The starting design is a 63-residue minibinder against the divalent-cation tolerance protein CutA from Helicobacter. No design here has been made or tested: structures and binding outcomes alike are computed.

Target sequence: MRLMLLQTTTTESNAKLLIEIALQSRLCPCIQQTQIQSSYVWKKDSNFSQIVSEAEVLLNFKVFKKDFKKLKKDLLENHAYELPEIVGIKLYKVSREYKKWCKNAFLDNLE

Starting design: MRRFLSEEGRERQAENTLRFAVRIFRERYAELERRGELTPENLARLFEMFARFLRLFAESMRE

This is the structural model for those sequences.
């Protein structure tokens, strides 16, 4: 079983929704959130692009490879952006006890 | 300008959030039933979870 990282960026308020979706689906037991500044190129009109800078939230979802597509689908369907980014990252090594915890995280019911 | 959904896209997202919440509700309801734990208290918690999804979606629409 390979543990992966699903990474996306979104707004602060949408992050709360995406986190709840991931936890309640029981596909992802652990999410890290951080505030970031993003800079990127975005089309202004038919003739021009512009550089945009904005504060966003970066979310890292721990998910097993077998569940990645299902989590991706749920997150995309509920993402606040028209063109959201979803990046999958294979983890080279994961501490044994942490990976074991991830496998067993949903054996008990959520309250 | 931000990369936000169109009006039609927001309506579709609302439907998706509702569909997700119903899916989770049904799964949890079935689990409670199998365990003989379908009490008024547990059912109330399930409705609270459902309402939380709707509230979080509404908050997610803020710009």
């Amino acid at each position: 079983m390979r543990l992966m990282l699903l990474q996306t960026t979104t707004t602060e308020s949408n992050a709360k929704l995406l986190i709840e979706i991931a936890l309640q689906s029981r596909l992802c037991p652990c999410i890290q959130q951080t505030q970031i500044q993003s800079s990127y190129v975005w089309k202004k009109d038919s003739n021009f692009s512009q550089i945009v800078s904005e504060a966003e939230v970066l979310l890292n979802f721990k998910v097993f490879k077998k569940d990645f597509k299902k989590l991706k689908k749920d997150l995309l369907e509920n993402h606040a952006y028209e063109l959201p980014e979803i990046v999958g990252i294979k983890l080279y090594k994961v501490s044994r006890e942490y990976k074991k915890w991830c496998k067993n995280a949903f054996l008990d019911n959520l309250e | 300008m931000r990369r936000f959904l169109s009006e039609e896209g927001r309506e579709r997202q609302a439907e998706n959030t509702l569909r997700f919440a119903v899916r989770i509700f049904r799964e949890r309801y079935a689990e409670l039933e199998r365990r003989g734990e379908l009490t008024p208290e547990n059912l109330a918690r399930l409705f609270e979870m459902f309402a939380r999804f709707l509230r979080l979606f509404a908050e997610s629409m803020r710009e």

The binder's two helices lie across a largely helical surface of the target. On helix 1, Gln13, Asn16 and Thr17 hydrogen-bond to target Glu77 and Asn78, Phe20 rests on target Ile21, Ser25 and Asp74, and Arg23 and Glu31 form salt bridges with target Asp74 and Arg26, respectively. Helix 2 follows the target from Ser13 to Gln24, while the N-terminal loop reaches target Ala80, Tyr81 and Glu82.

Each step mutates the template, meaning the best design so far, and is compared with it. Residues belong to the binder unless marked as the target's.

## Step 1

Carrying Phe20→Leu + Arg28→Gln, the binder is predicted to be impaired in binding, and the template stays. The smaller Leu20 reaches target Ile21 and Asp74 but not Ser25. Gln28 keeps the hydrogen bonds to target Gln24 and removes a positive charge near target Arg26, yet the packing against that arginine goes, as does its salt bridge with Glu31. Either mutation could be responsible.

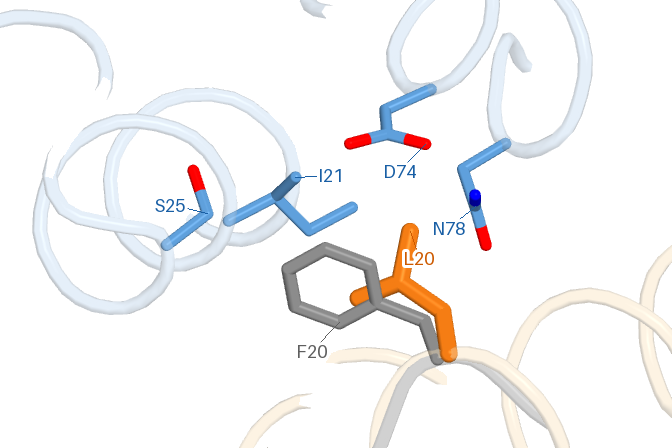
Phe20→Leu near target Ile21, Ser25, Asp74 and Asn78, with the old side chain gray, the new one orange and target residues blue. In every panel, a dashed line is a polar contact in that particular model; a bond that most other predictions lack is treated as absent in the text.

## Step 2

Once Phe53→Ile + Ser60→Val are in the sequence, predicted affinity is higher, and this becomes the template. Ile53 only grazes the target, where phenylalanine lay against Glu20, Ile21 and Gln24. Val60 trades a hydrogen bond to target Asn14 for packing on target Ser13, Asn14 and Leu17. Covering that leucine with a nonpolar group may help, though neither mutation is tried alone.

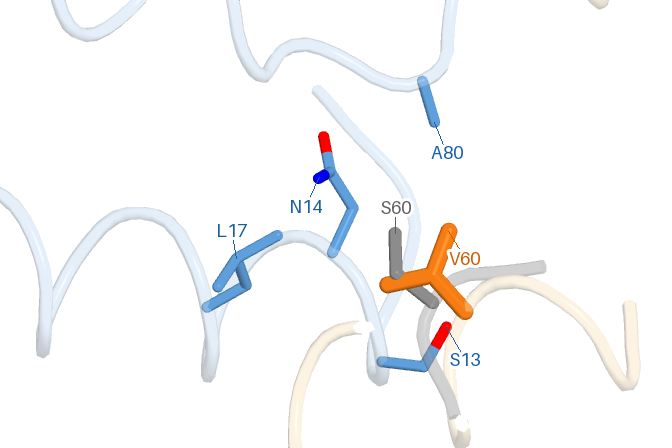
Ser60→Val with target Ser13, Asn14, Leu17 and Ala80.

## Step 3

With Glu37→Tyr, the binder is expected to grip the target about the same, so the mutation is not kept. In the loop between the helices, glutamate merely brushes target Asn109, whereas tyrosine settles against target Leu110. Extra contact with the target's C-terminal tail seems to be worth little.

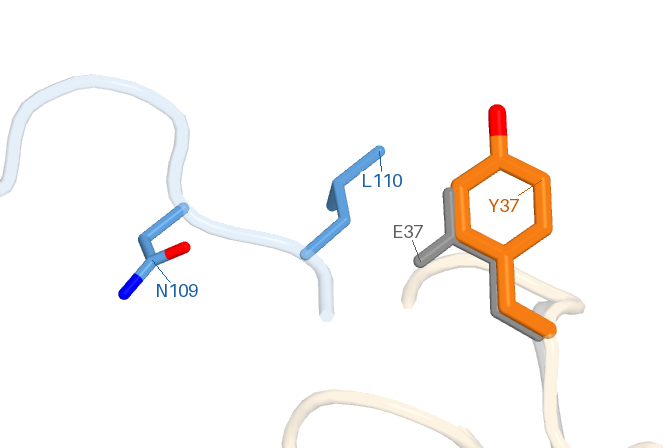
Glu37→Tyr with target Asn109 and Leu110.

## Step 4

When Arg2→Tyr + Thr17→Tyr + Arg28→Lys are introduced, the modelled complex is far weaker, and all three are dropped. The binder cannot be placed reliably, so its new contacts are unknown. In the template, Arg2 touches target Tyr40, Glu54 and Tyr81, Thr17 hydrogen-bonds to target Asn78, and Arg28 to target Gln24. A bulky ring replacing the small threonine is a plausible but unproven cause.

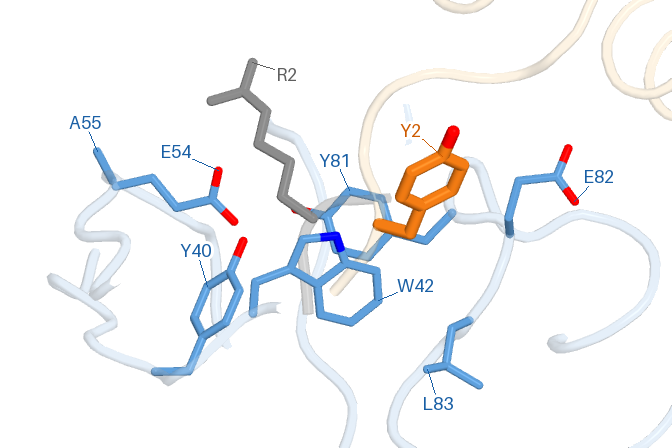
Arg2→Tyr with target Tyr40, Trp42, Glu54, Tyr81 and their neighbors.

## Step 5

Arg52→Lys: essentially no change in predicted binding, and the template stands. Both side chains lie against target Glu20 and form a salt bridge with it, so either long, positive residue appears to serve.

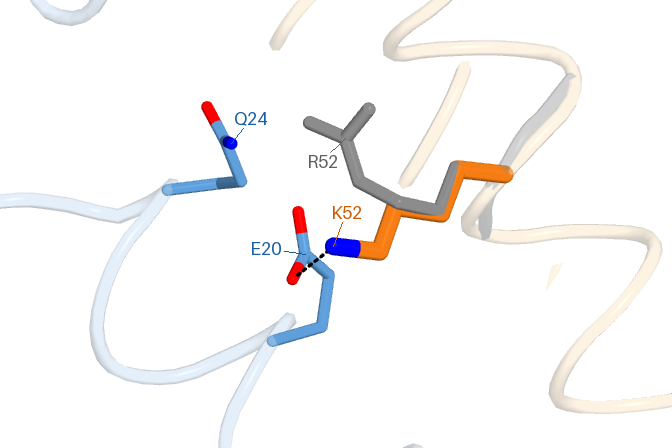
Arg52→Lys with target Glu20 and Gln24.

## Step 6

Put simply, Phe4→Leu + Glu59→Pro is predicted to make the binder stick less tightly, and the pair is discarded. Leu4 keeps phenylalanine's contact with target Tyr81 but misses target Thr11. Pro59, like glutamate, hardly meets target Ser13, but neighboring Val60 loses target Leu17. Proline lacks a backbone NH and may distort the end of helix 2.

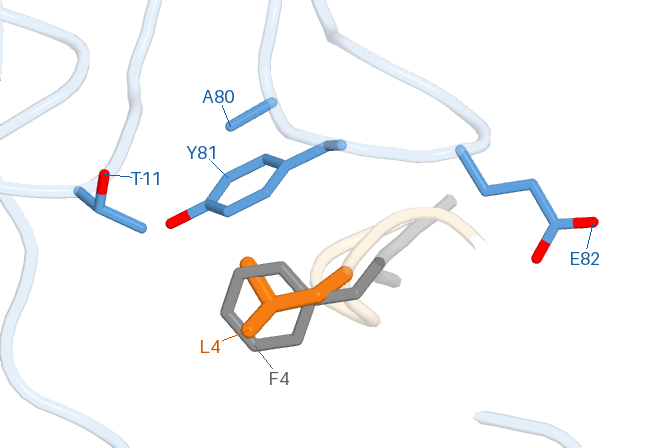
Phe4→Leu with target Thr11, Ala80, Tyr81 and Glu82.

## Step 7

Carrying Arg23→His + Arg28→Trp + Arg45→His, the binder has poorer computed binding, so the template is retained. The shorter, mostly neutral His23 loses the salt bridge to target Asp74. Trp28 still leans on target Arg26 but gives up the hydrogen bonds to target Gln24, and the bridge from Glu31 to target Arg26 also disappears. His45 loses only a faint contact with target Glu111. The missing polar pairings probably account for the decline.

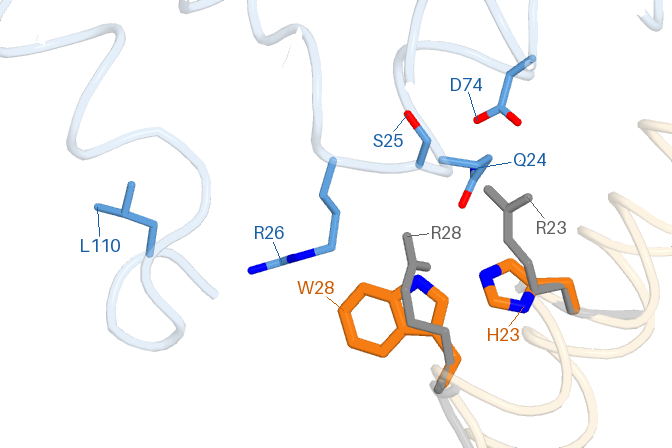
Arg28→Trp and Arg23→His with target Gln24, Ser25, Arg26, Asp74 and Leu110.

## Step 8

Once Gln13→Val + Ile24→Met + Glu63→Asp are in place, affinity is predicted to rise, and all three enter the template. Val13 stays against target Asn78 without glutamine's hydrogen bonds to the backbone of target Asn78 and His79. The longer, flexible Met24 covers target Ser25 as well as Gln24, and Phe20 now also touches target Gln24. Asp63 keeps the hydrogen bonds to target Thr11 and Ser13. Fuller packing could explain the gain, but the credit cannot be divided.

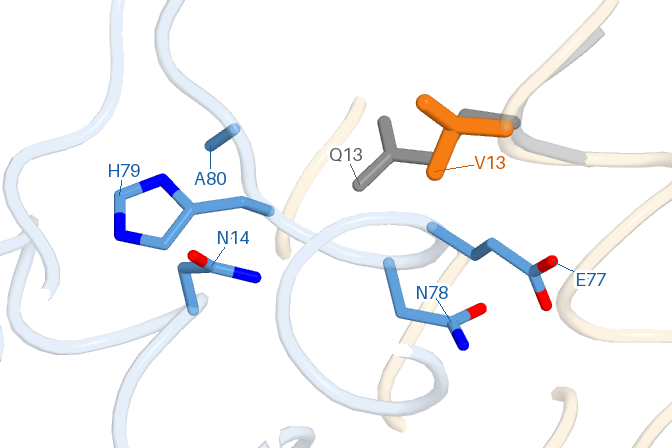
Gln13→Val with target Asn14, Glu77, Asn78, His79 and Ala80.

## Step 9

With Glu31→Lys + Met49→Lys, the binder grips the target worse in the prediction, and neither is adopted. Reversing the charge at position 31 replaces a salt bridge to target Arg26 with a likely repulsion. Lys49 leaves target Gln24, where methionine packed, and hydrogen-bonds to the backbone of target Glu111, apparently too little to compensate.

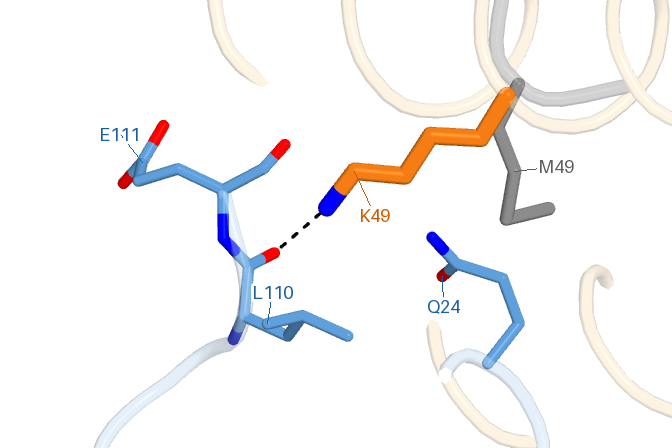
Met49→Lys with target Gln24, Leu110 and Glu111.

## Step 10

When Leu56→Phe + Asp63→Gln are introduced, the predicted complex is much weaker, and the template is unchanged. The contacts do not explain this. Phe56 meets target Lys16, Leu17 and Glu20 just as leucine does, and Gln63 keeps the hydrogen bonds to target Thr11 and Ser13. The rigid ring may fit poorly, or the lost negative charge may matter.

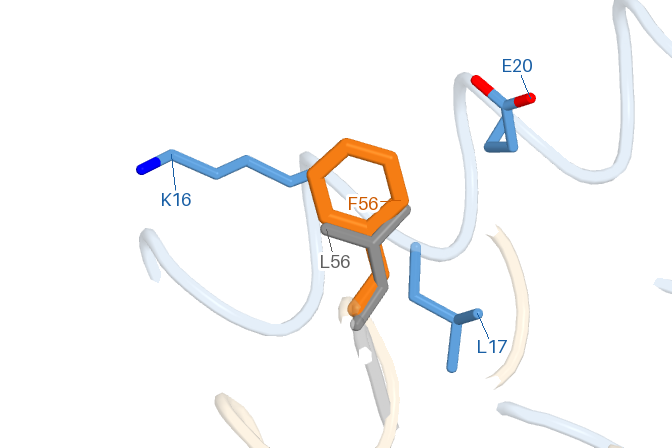
Leu56→Phe with target Lys16, Leu17 and Glu20.

## Step 11

Phe20→Tyr + Glu31→Trp: a worse binder by prediction, and not carried forward. Tyr20 adds hydrogen bonds to target Ile21 and Ser25, but no longer packs against target Gln24 or Ser25. Trp31 gives up the salt bridge to target Arg26 and finds no lasting partner. Met24 also slips off target Gln24, so the new hydrogen bonds come with several losses.

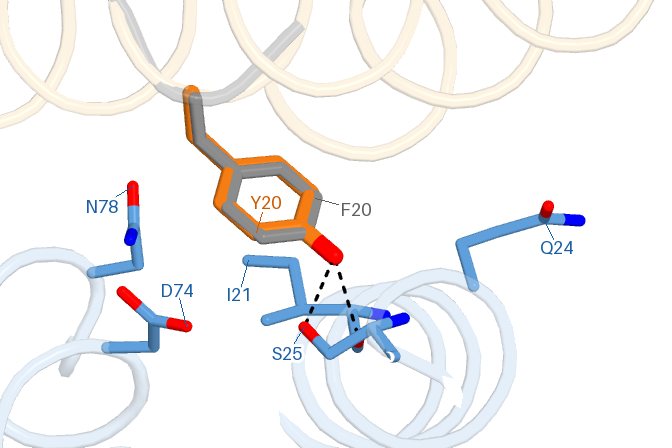
Phe20→Tyr with target Ile21, Gln24, Ser25, Asp74 and Asn78.

## Step 12

Put simply, Met1→Arg + Arg2→Pro + Asp63→Glu should, by prediction, leave the binder sticking much as before, so the template stays. Arg1 loses methionine's light touch on target Tyr40 and Val52, while Pro2 meets target Trp42 where arginine had no settled contact. Glu63 preserves the hydrogen bonds to target Thr11 and Ser13. Both ends of the chain seem to tolerate these exchanges.

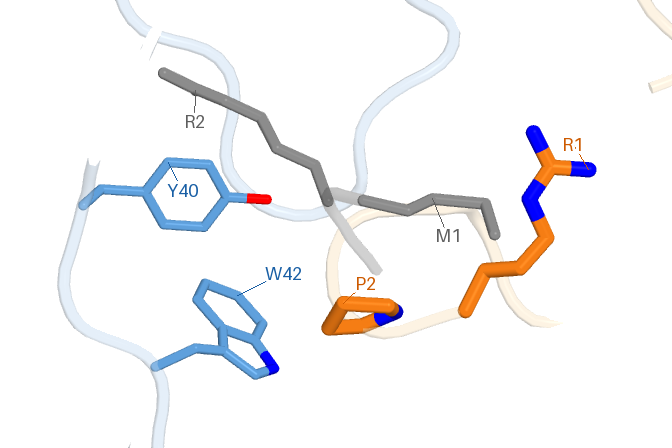
Arg2→Pro and Met1→Arg near target Tyr40 and Trp42, with the old binder laid onto the new pose.

## Step 13

Carrying Arg2→Lys + Arg3→His + Phe20→Tyr, the binder is impaired in modelled binding, and the set is dropped. Lys2 gains contacts with target Tyr40, Glu54 and Tyr81. His3 retains arginine's packing on target Trp42 and its backbone hydrogen bond to target Glu82. Tyr20 again swaps packing for hydrogen bonds. Since it also appears in step 11, suspicion falls on its hydroxyl, which is costly to strip of water, though tyrosine is never tried alone.

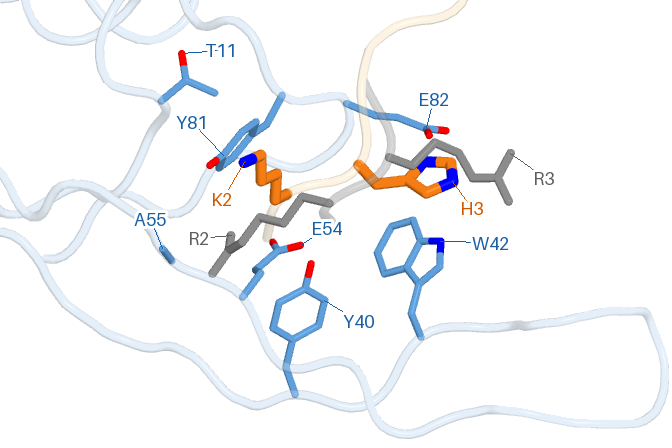
Arg3→His and Arg2→Lys with target Tyr40, Trp42, Glu54, Tyr81, Glu82 and their neighbors.

## Step 14

Once Phe4→Leu + Asp63→Glu are in the sequence, expected affinity is about unchanged, and the template is kept. Leu4 again holds target Tyr81 but not Thr11, and Glu63 hydrogen-bonds as aspartate does. Leucine's apparent harmlessness here points to Pro59 as the likelier problem in step 6.

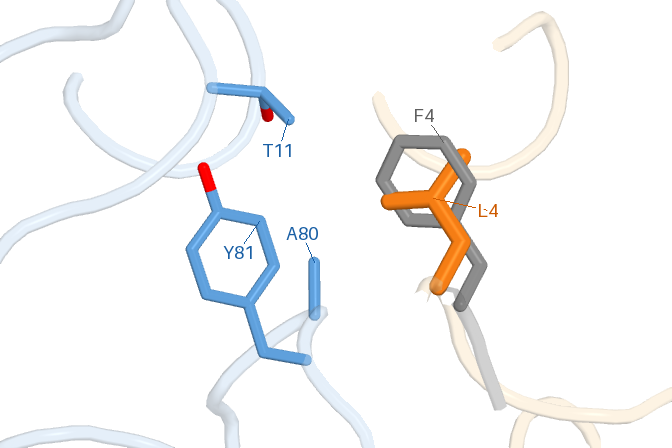
Phe4→Leu with target Thr11, Ala80 and Tyr81.

## Step 15

With Met24→Leu, the binder is predicted to grip the target far worse, so methionine stays. Leucine touches target Gln24 but not Ser25. Its neighbors suffer too: Phe20 loses both of those target residues, and Arg28 loses a hydrogen bond to target Gln24. New contacts from Glu37 and Arg45 to the target's tail do not make up for it. This lone mutation suggests that the unbranched methionine fits the cluster in a way that branched leucine cannot.

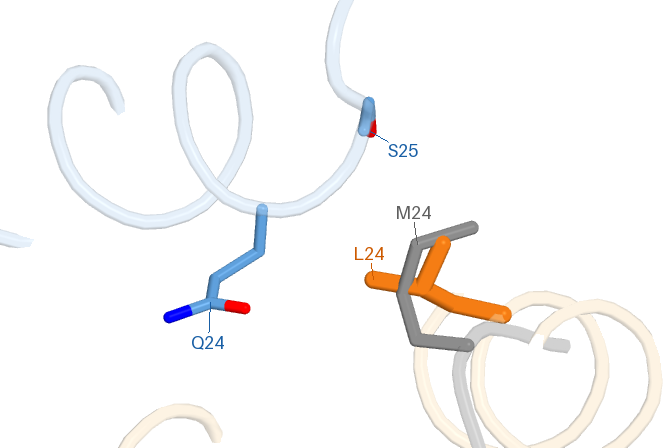
Met24→Leu with target Gln24 and Ser25.

## Step 16

When Phe57→Gln is introduced, the computed complex is tighter, and it becomes the template. Glutamine packs against target Leu17, as phenylalanine did. Thr17 now reaches that leucine too, Glu59 meets target Ser13 and Leu5 regains target Glu82, although Asp63 loses its hydrogen bond to target Thr11. The slimmer side chain may let the helices settle closer to the target.

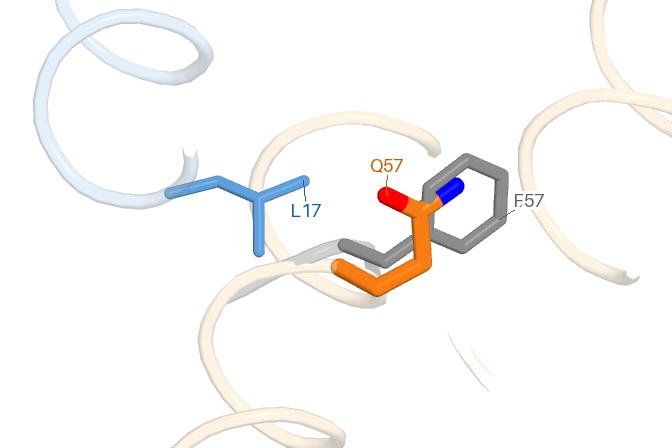
Phe57→Gln with target Leu17.

## Step 17

Arg2→Pro + Phe4→Leu + Glu7→Pro: no real change in predicted binding, and none is kept. Pro2 skims target Trp42, whereas arginine rests on target Val52. Leu4 keeps target Tyr81 and loses Thr11. Position 7 has no stable target contact with either residue, and proline is generally easier to accommodate at the start of a helix than further along.

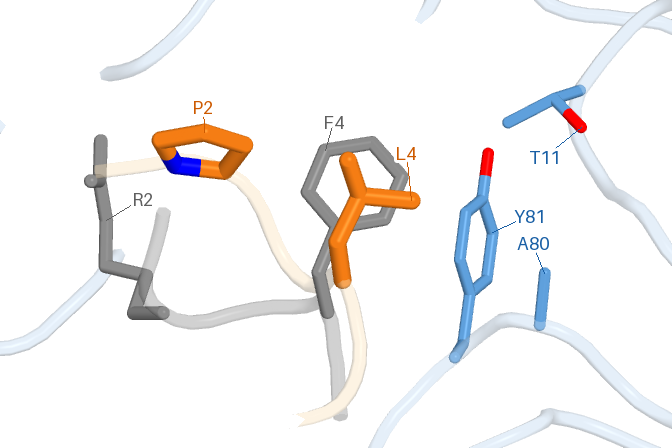
Arg2→Pro and Phe4→Leu near target Thr11, Ala80 and Tyr81, with the old binder laid onto the new pose.

## Step 18

Put simply, Met1→Arg + Arg2→Pro + Phe4→Leu leaves the binder's predicted hold about as it was, and the template stands. Arg1 turns a faint contact with target Glu54 into a salt bridge. Pro2 keeps target Val52 and adds packing and a backbone hydrogen bond with target Trp42, while Leu4 again misses target Thr11. New contacts on this probably mobile end bring no net benefit.

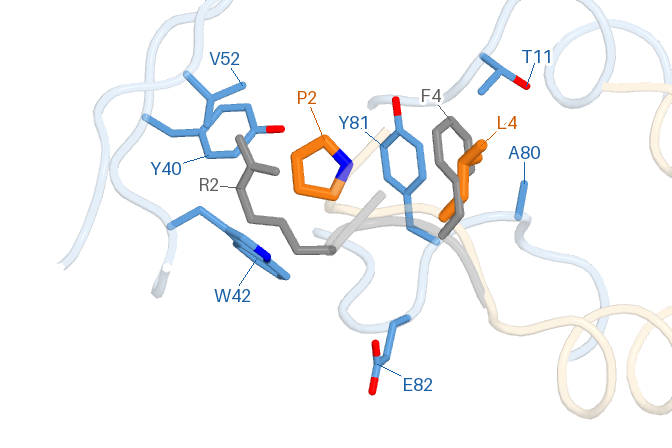
Arg2→Pro and Phe4→Leu with target Thr11, Tyr40, Trp42, Val52, Ala80, Tyr81 and Glu82.

## The final design and what the target favors

The best design comes from step 16 and carries Gln13→Val + Ile24→Met + Phe53→Ile + Phe57→Gln + Ser60→Val + Glu63→Asp. It is predicted to bind far better than the starting design, with a confidently modelled interface.

Final design: MRRFLSEEGRERVAENTLRFAVRMFRERYAELERRGELTPENLARLFEMFARILRLQAEVMRD

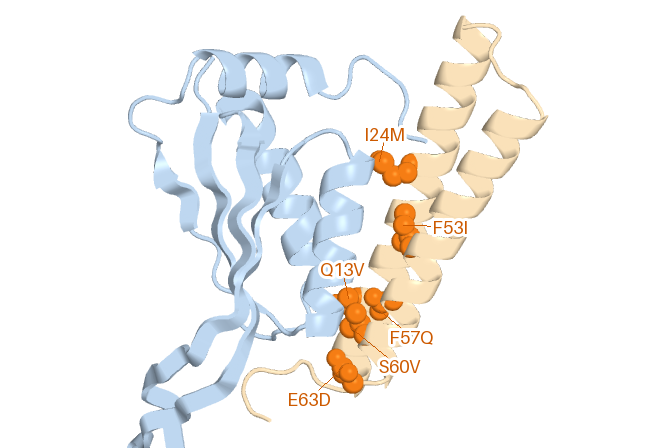
The whole final complex, with the target pale blue, the binder pale orange and side chains that differ from the start as orange spheres.

On helix 1, the predictions favor Phe20 and Met24 around target Ile21, Gln24 and Ser25. Methionine's preference over leucine is directly shown, even though its own contacts are not evident in the final model. The best design also keeps small side chains, Val13 and Thr17, at target Asn78, and polar partners around the packed center: Arg23 for target Asp74, Arg28 for target Gln24 and Glu31 for target Arg26.

On helix 2, they favor moderately sized side chains around target Leu17, namely Leu56, Val60 and Gln57, the last outperforming phenylalanine on its own. Arginine or lysine at 52 suits target Glu20, and aspartate or glutamate at 63 suits target Ser13. Extra contacts from positions 1, 2 and 37 bring no predicted gain, and position 4 accepts phenylalanine or leucine against target Tyr81.

The clearest thing to avoid is leucine at 24. On the less certain evidence of combined mutations, the predictions also disfavor leucine or tyrosine at 20, large rings at 17 or 56, proline at 59, and removing the polar pairings at 23, 28 and 31.